Substitutions in a nanobody against a putative Se/S carrier protein

The target is the putative Se/S carrier protein-like domain-containing protein from Eubacteriales.

Target sequence: MFLEQANKYIVLFFTHSGAVKYRRFLNKNNIDNEMMPVPRRLSSSCGVCISFCYDDISSIITTDIEKIFKELDDSKFEEIYTTN

Starting nanobody, numbered sequentially along the chain: EVQLVESGGGVVQPGGSLRLSCAASGFTLDDYSMYWYRQAAGIERELIAAILLLGKIDYVDSVKGRFTISRDNSENTMYLQMNSLRAEDTGLYYCARSDFAAPIGLDIEEFIDSWGQGTLVTVSS

Computed backbone of the complex, before any changes:
Amino acid sequence: MFLEQANKYIVLFFTHSGAVKYRRFLNKNNIDNEMMPVPRRLSSSCGVCISFCYDDISSIITTDIEKIFKELDDSKFEEIYTTN
Amino acid sequence: EVQLVESGGGVVQPGGSLRLSCAASGFTLDDYSMYWYRQAAGIERELIAAILLLGKIDYVDSVKGRFTISRDNSENTMYLQMNSLRAEDTGLYYCARSDFAAPIGLDIEEFIDSWGQGTLVTVSS
Repeated sequence: MFLEQANKYIVLFFTHSGAVKYRRFLNKNNIDNEMMPVPRRLSSSCGVCISFCYDDISSIITTDIEKIFKELDDSKFEEIYTTN
Repeated sequence: EVQLVESGGGVVQPGGSLRLSCAASGFTLDDYSMYWYRQAAGIERELIAAILLLGKIDYVDSVKGRFTISRDNSENTMYLQMNSLRAEDTGLYYCARSDFAAPIGLDIEEFIDSWGQGTLVTVSS
């Protein structure tokens, strides 16, 4: 039985320092997260991303974010946010 | 130079109203998350209202239904309309800017990059 509470997101950043800052925010708020290399199927400016589970990521957006993907079944990704 | 200047504070009776203004210069207000904080004597600042990067508005429970945050992009000014004021609303009110949007309930204070100097609100009979 799965809880229907949280979505898994992968957040891509323009810079490594932007990713570190975002992780510091998540850690400050006790939100479990993982900084990891960007999956091979995705392209990003800095090569690292942050993965975490959250209800509504549209509430946690920064100017450092390049793109956000929602992780779907079978290693598929849905782009839900991109910085213009 | 980034600046935030609060105004509109004053002395008001319980049940009264005040409108606070936060005039921004050096940046476009709509490009950032904007916050109102307040600080009563002897305690830490409390985040009370937010307009987030994508325009989402959030409030702490104690002010919901009484306070309304808004902005006027043509004047580059954010507002806090405060109605039904209570003695416990007394404090120094600050506006603040961040490139970080986060809902009320998460701690964003260390990620605020600009603060105003504050405007004093006193609610007393």

All structures and binding effects described here come from computation rather than measurement.

The first mutant, with binder aspartate 31 changed to lysine and tyrosine 32 to glycine, is predicted to bind the target better. In CDR1, position 31 only grazes target Thr63 before and after, and position 32 makes no lasting contact. Elsewhere, binder Asp99 no longer sits near the like charge of target Asp64, and binder Leu106 leaves target Ile60. Reduced repulsion may help, but the contacts offer no clear explanation. This mutant becomes the incumbent, the design on which new mutants are built and against which they are judged.

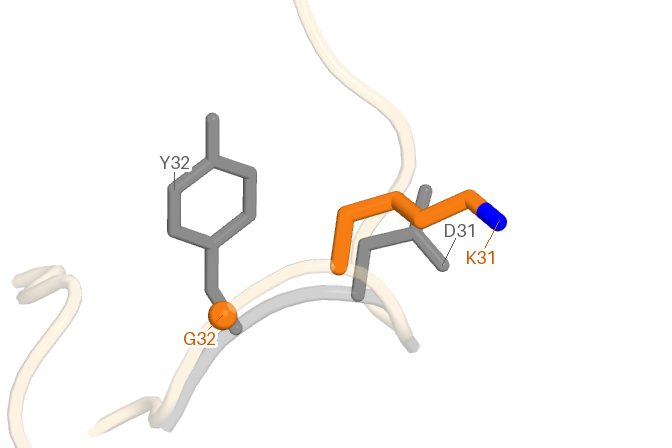
Aspartate 31 to lysine and tyrosine 32 to glycine, with old side chains gray and new ones orange; target residues, otherwise blue, are too distant to appear. In every panel, a dashed line is a polar contact in that particular model; some don't hold up in repeat predictions, and the text doesn't count them.

With tryptophan replacing phenylalanine 100 in CDR3, the modelled interface becomes much weaker. Both rings lie against target Lys21, Tyr22, Phe25 and Thr62, so the extra bulk reaches no new partner. Neighbouring contacts shift, and binder Phe111 loses target Arg24, suggesting that tryptophan crowds the site.

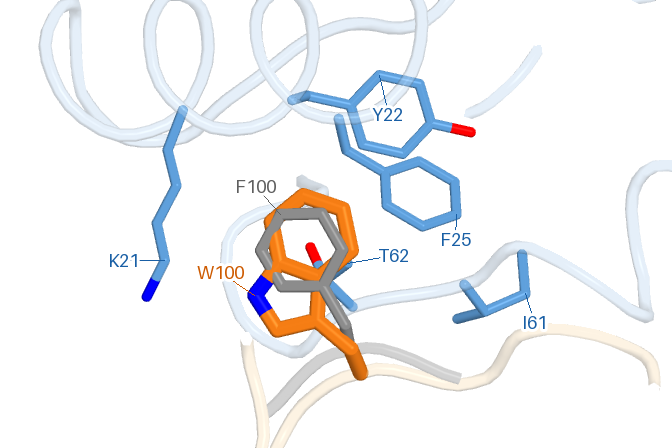
Phenylalanine 100 to tryptophan, beside target Lys21, Tyr22, Phe25 and Thr62.

Our calculations indicate that phenylalanine 100 to alanine, together with phenylalanine 111 to tryptophan, strongly disfavors complex formation. Ala100 keeps only target Thr62, giving up Lys21, Tyr22 and Phe25. Trp111, also in CDR3, retains target Lys21, Arg24 and Phe25 and adds Lys28. Lost hydrophobic packing at 100 is a plausible cause, though the substitutions cannot be separated.

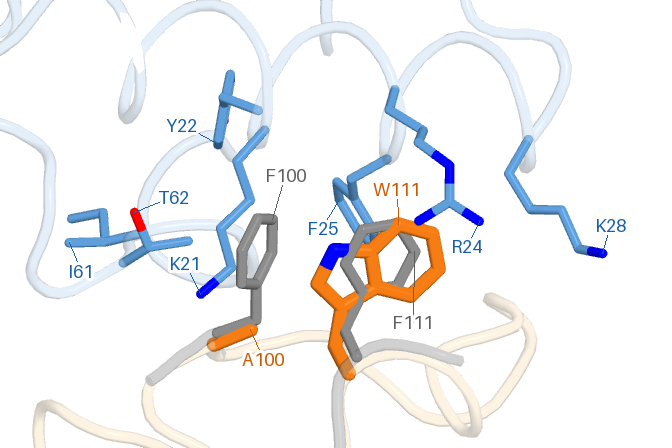
Phenylalanine 100 to alanine and phenylalanine 111 to tryptophan, near target Lys21, Arg24, Phe25 and Thr62.

The short version for phenylalanine 100 to valine with proline 103 to glycine: worse predicted binding. Valine reaches target Phe25 and Thr62 but not Lys21 or Tyr22. Glycine trades proline's packing against target Ser59 for a backbone hydrogen bond, while binder Ala101 loses its backbone bond to target Ile61. A smaller side chain and a more flexible CDR3 may both contribute.

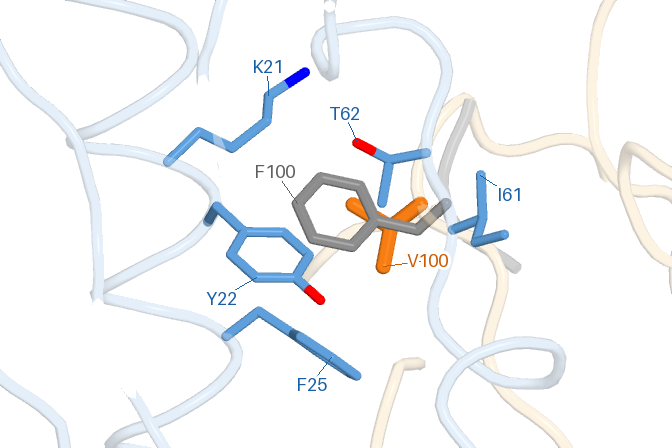
Phenylalanine 100 to valine, with target Lys21, Tyr22, Phe25 and Thr62.

Where aspartate 99 is changed to asparagine, this binder's predicted affinity climbs. This CDR3 residue gives up a salt bridge with target Lys21, keeps its packing and backbone bond with Thr63, and gains hydrogen bonds to Thr63 and Asp64. A neutral amide can donate hydrogen bonds as well as accept them, which probably suits a spot beside an acidic residue. Asn99 joins the incumbent.

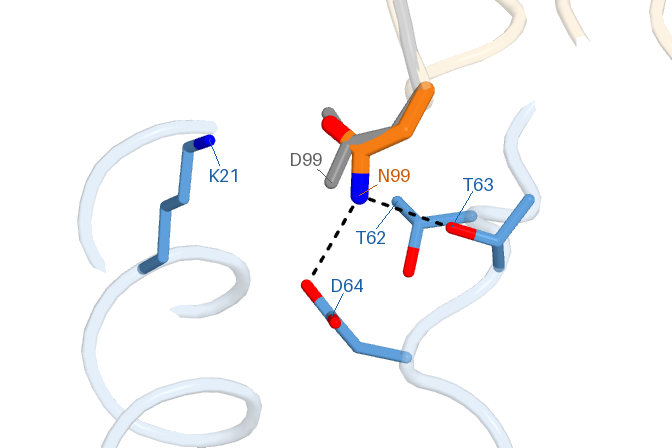
Aspartate 99 to asparagine, among target Lys21, Thr62, Thr63 and Asp64.

The variant combining leucine 106 to isoleucine and phenylalanine 111 to tyrosine is expected to bind worse. In CDR3, Ile106 keeps target Asn29 and adds Phe25, but Tyr111 holds only Phe25, losing Lys21 and Arg24. Binder Asn99 also loses hydrogen bonds to target Thr63 and Asp64. These losses appear to outweigh the added packing.

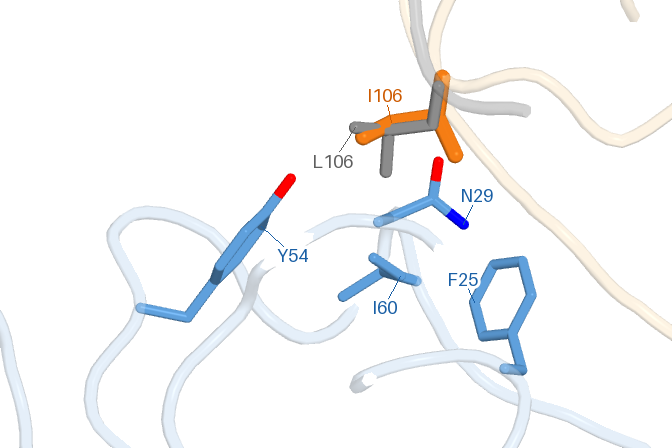
Leucine 106 to isoleucine, near target Phe25, Asn29, Tyr54 and Ile60.

Under the substitution of alanine 102 to threonine, the predicted interface becomes much weaker. This CDR3 position still touches target Phe25 but loses its backbone hydrogen bond to Ser59. In CDR2, binder Leu52 parts from target Ser59, and binder Leu53 from target Ile61 and Thr62. Threonine's branched side chain may fit poorly where a methyl group sat, shifting both loops.

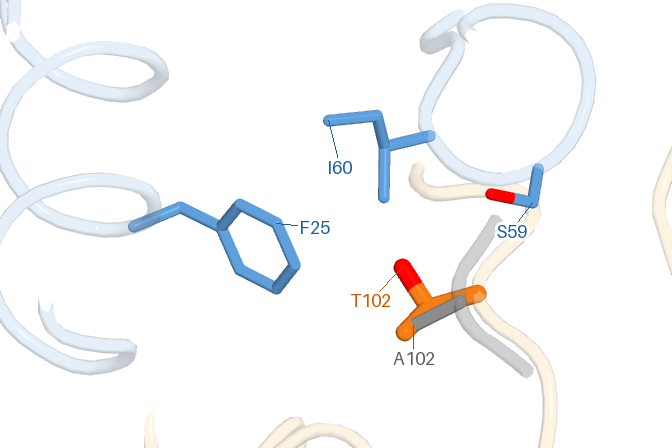
Alanine 102 to threonine, beside target Phe25, Ser59 and Ile60.

Our calculations indicate that phenylalanine 100 to isoleucine, paired with proline 103 to histidine, favors complex formation. Isoleucine lets go of target Tyr22 but keeps Lys21, Phe25 and Thr62. Histidine preserves the packing against target Ser59 and forms a backbone bond to it, as binder Ala102 loses its own. It also reaches target Tyr54, where it both packs and hydrogen bonds, as a polar ring can. Neither substitution can take sole credit, and both enter the incumbent.

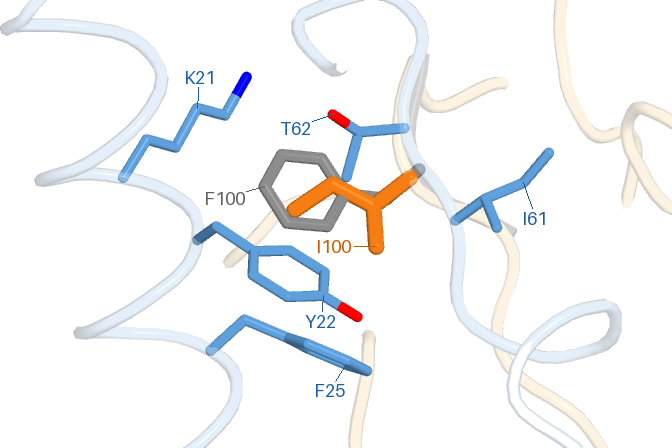
Phenylalanine 100 to isoleucine, with target Lys21, Tyr22, Phe25 and Thr62.

For leucine 52 to phenylalanine with leucine 54 to isoleucine, the forecast is much worse binding. Both lie in CDR2. Phe52 touches target Ser59 just as leucine does, whereas Ile54 keeps target Ser58 but loses Ile61 and Tyr81. Binder Leu53 also loses target Ile61. Since both replacements are hydrophobic, shape is the likelier problem.

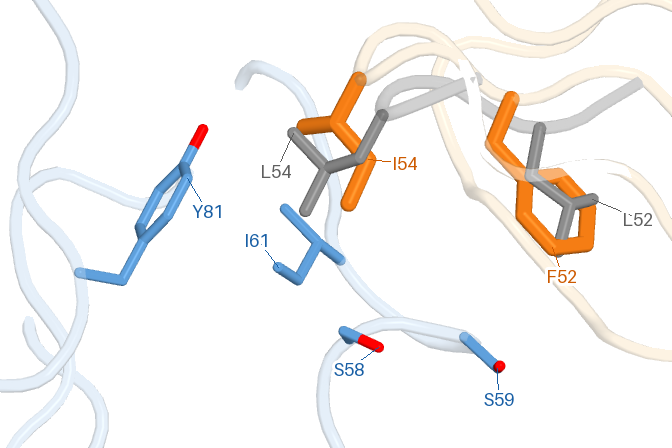
Leucine 52 to phenylalanine and leucine 54 to isoleucine, near target Ser58, Ser59, Ile61 and Tyr81.

Where alanine 101 is changed to leucine, computed affinity falls sharply. Alanine nestles against target Ile60 and Ile61 and ties the CDR3 backbone to Ile61 by a hydrogen bond. Leucine cannot be placed reliably, so its contacts are unknown. With the backbones so close, there may be little room for a larger side chain.

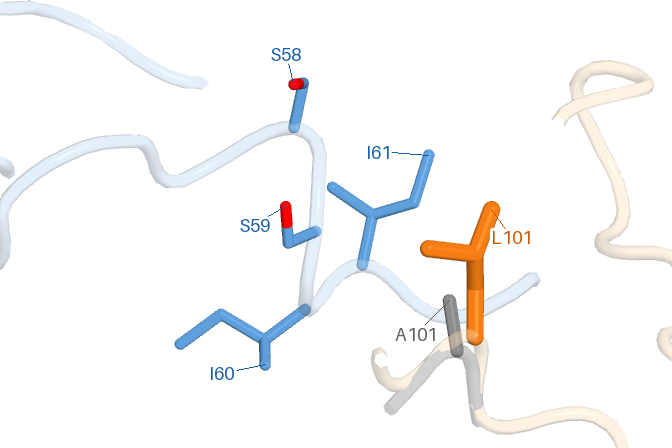
Alanine 101 to leucine, beside target Ser58, Ser59, Ile60 and Ile61.

The leucine 54 to lysine variant is predicted to bind worse. Leucine spans target Ser58, Ile61 and Tyr81, while lysine retains only Ile61 and forms no salt bridge. A flexible, charged chain probably covers this largely hydrophobic patch less well than leucine's forked tip.

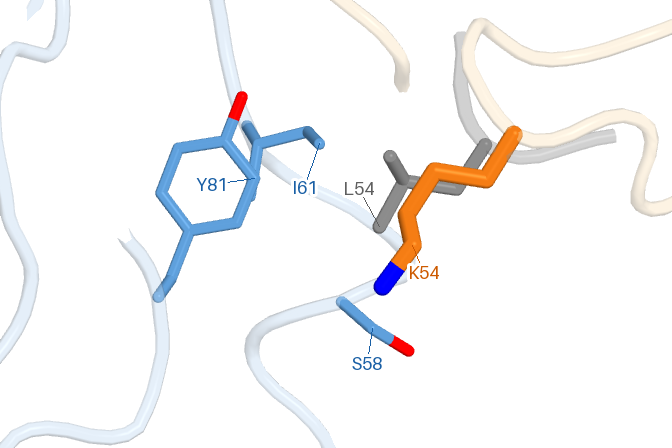
Leucine 54 to lysine, with target Ser58, Ile61 and Tyr81.

With histidine 103 changed to valine and phenylalanine 111 to glutamine, the modelled interface becomes far weaker. Valine still touches target Ser59 but loses the backbone bond to it and all contact with Tyr54. Glutamine keeps target Lys21 and Phe25 but loses Arg24 and Lys28. Removing the rings seems to thin the packing in separate parts of the site.

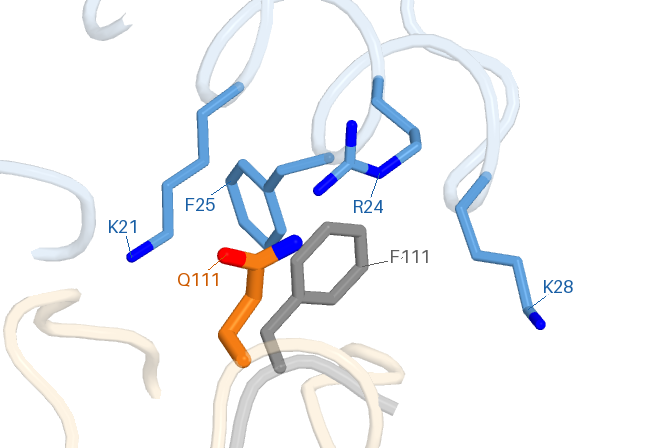
Phenylalanine 111 to glutamine, near target Lys21, Arg24, Phe25 and Lys28.

Our calculations indicate that asparagine 99 to leucine, with histidine 103 to phenylalanine, strongly disfavors the complex. In the incumbent, Asn99 hydrogen bonds to target Lys21, Thr63 and Asp64, and binder His103 to target Tyr54. Neither new side chain can make such bonds, which may explain the result, but their modelled positions are too uncertain to confirm it.

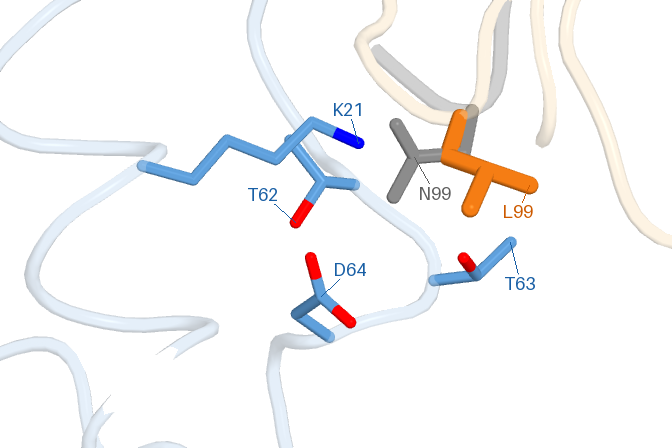
Asparagine 99 to leucine, among target Lys21, Thr62, Thr63 and Asp64.

The short version for phenylalanine 111 to valine: much worse expected binding. Phenylalanine lies across Lys21, Arg24, Phe25 and Lys28 on a target helix, while valine reaches only Lys21. Made alone, this substitution points to the value of a broad ring, which can cover both an aromatic neighbour and the hydrocarbon stems of basic residues.

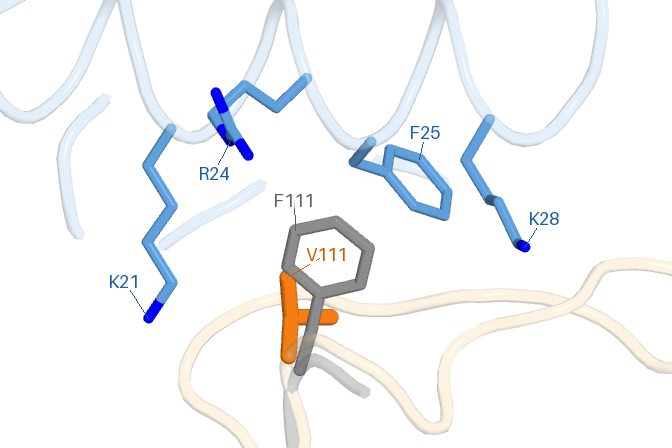
Phenylalanine 111 to valine, beside target Lys21, Arg24, Phe25 and Lys28.

Where histidine 103 is changed to isoleucine, predicted affinity declines. Packing against target Ser59 survives, but the backbone bond to Ser59 goes, along with the packing and hydrogen bond to Tyr54. Hydrophobic bulk apparently cannot stand in for histidine's polar ring.

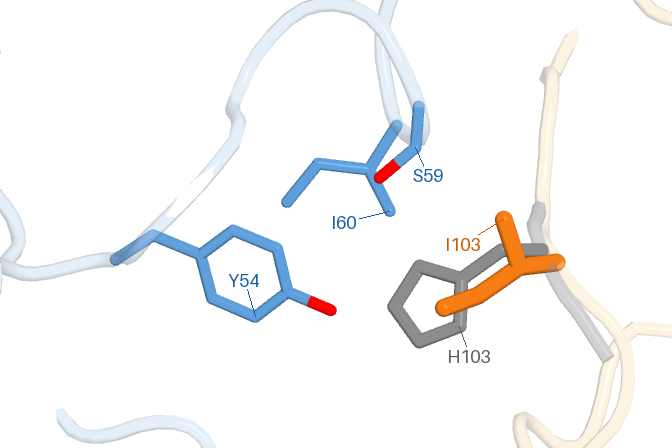
Histidine 103 to isoleucine, with target Tyr54, Ser59 and Ile60.

The variant carrying isoleucine 100 to phenylalanine and phenylalanine 111 to tyrosine is computed to bind far worse. Phe100 regains target Tyr22. Tyr111 keeps target Lys21 and Phe25 and hydrogen bonds to the Phe25 backbone, but loses Arg24 and Lys28, while binder Asn99 loses its bonds to target Lys21 and Asp64. The earlier Tyr111 mutant shows similar losses, so the hydroxyl may be disruptive, although tyrosine is never tested alone.

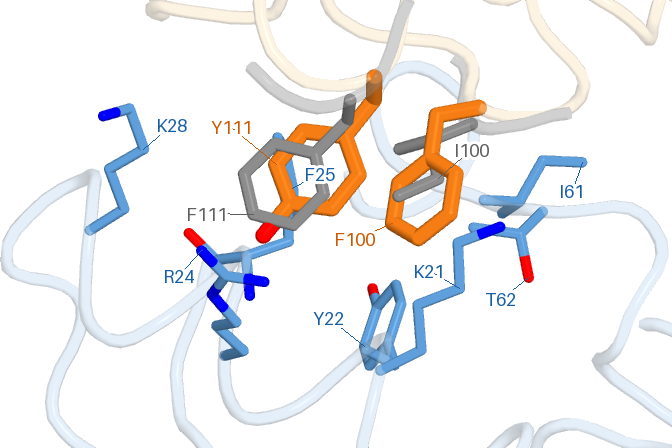
Isoleucine 100 to phenylalanine and phenylalanine 111 to tyrosine, near target Lys21, Tyr22, Arg24, Phe25 and Lys28.

The best design overall carries Lys31, Gly32, Asn99, Ile100 and His103. It is predicted to bind far better than the starting nanobody, and its interface is modelled with confidence.

Final sequence: EVQLVESGGGVVQPGGSLRLSCAASGFTLDKGSMYWYRQAAGIERELIAAILLLGKIDYVDSVKGRFTISRDNSENTMYLQMNSLRAEDTGLYYCARSNIAAHIGLDIEEFIDSWGQGTLVTVSS

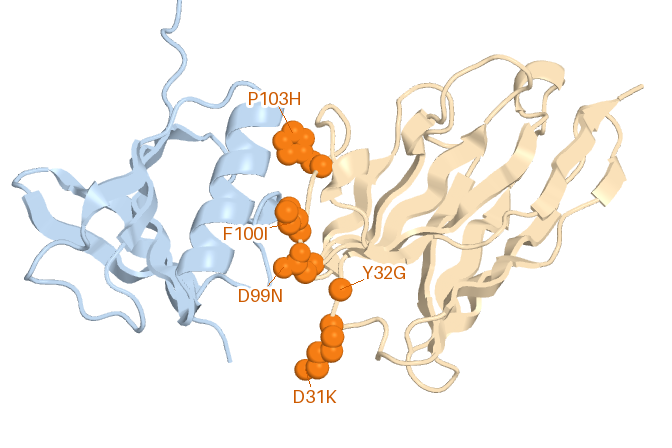
The final complex, with the target pale blue, the binder pale orange and side chains that differ from the start as orange spheres.

Against this target, the predictions favor an interface carried by CDR3 and supported by CDR2. Facing the target helix around Phe25, they prefer phenylalanine at binder position 111 and a substantial hydrophobic side chain at 100, where isoleucine does well alongside His103. They favor hydrogen bonding side chains at 99 and 103: asparagine beside target Lys21, Thr63 and Asp64, and histidine against target Tyr54. Small alanines suit 101 and 102, where the loop runs close to the target backbone, and leucine suits 54, against target Ile61 and Tyr81. The binder's salt bridges, from Lys56 to target Asp56 and from Glu110 to target Arg24 and Lys28, persist but are untested.

The predictions argue against tryptophan at 100, larger residues at 101 or 102, valine at 111, isoleucine at 103 and lysine at 54. Shrinking 100 to alanine or valine, making 99 hydrophobic and putting other residues at 111 also look unfavorable, though that evidence comes only from paired substitutions.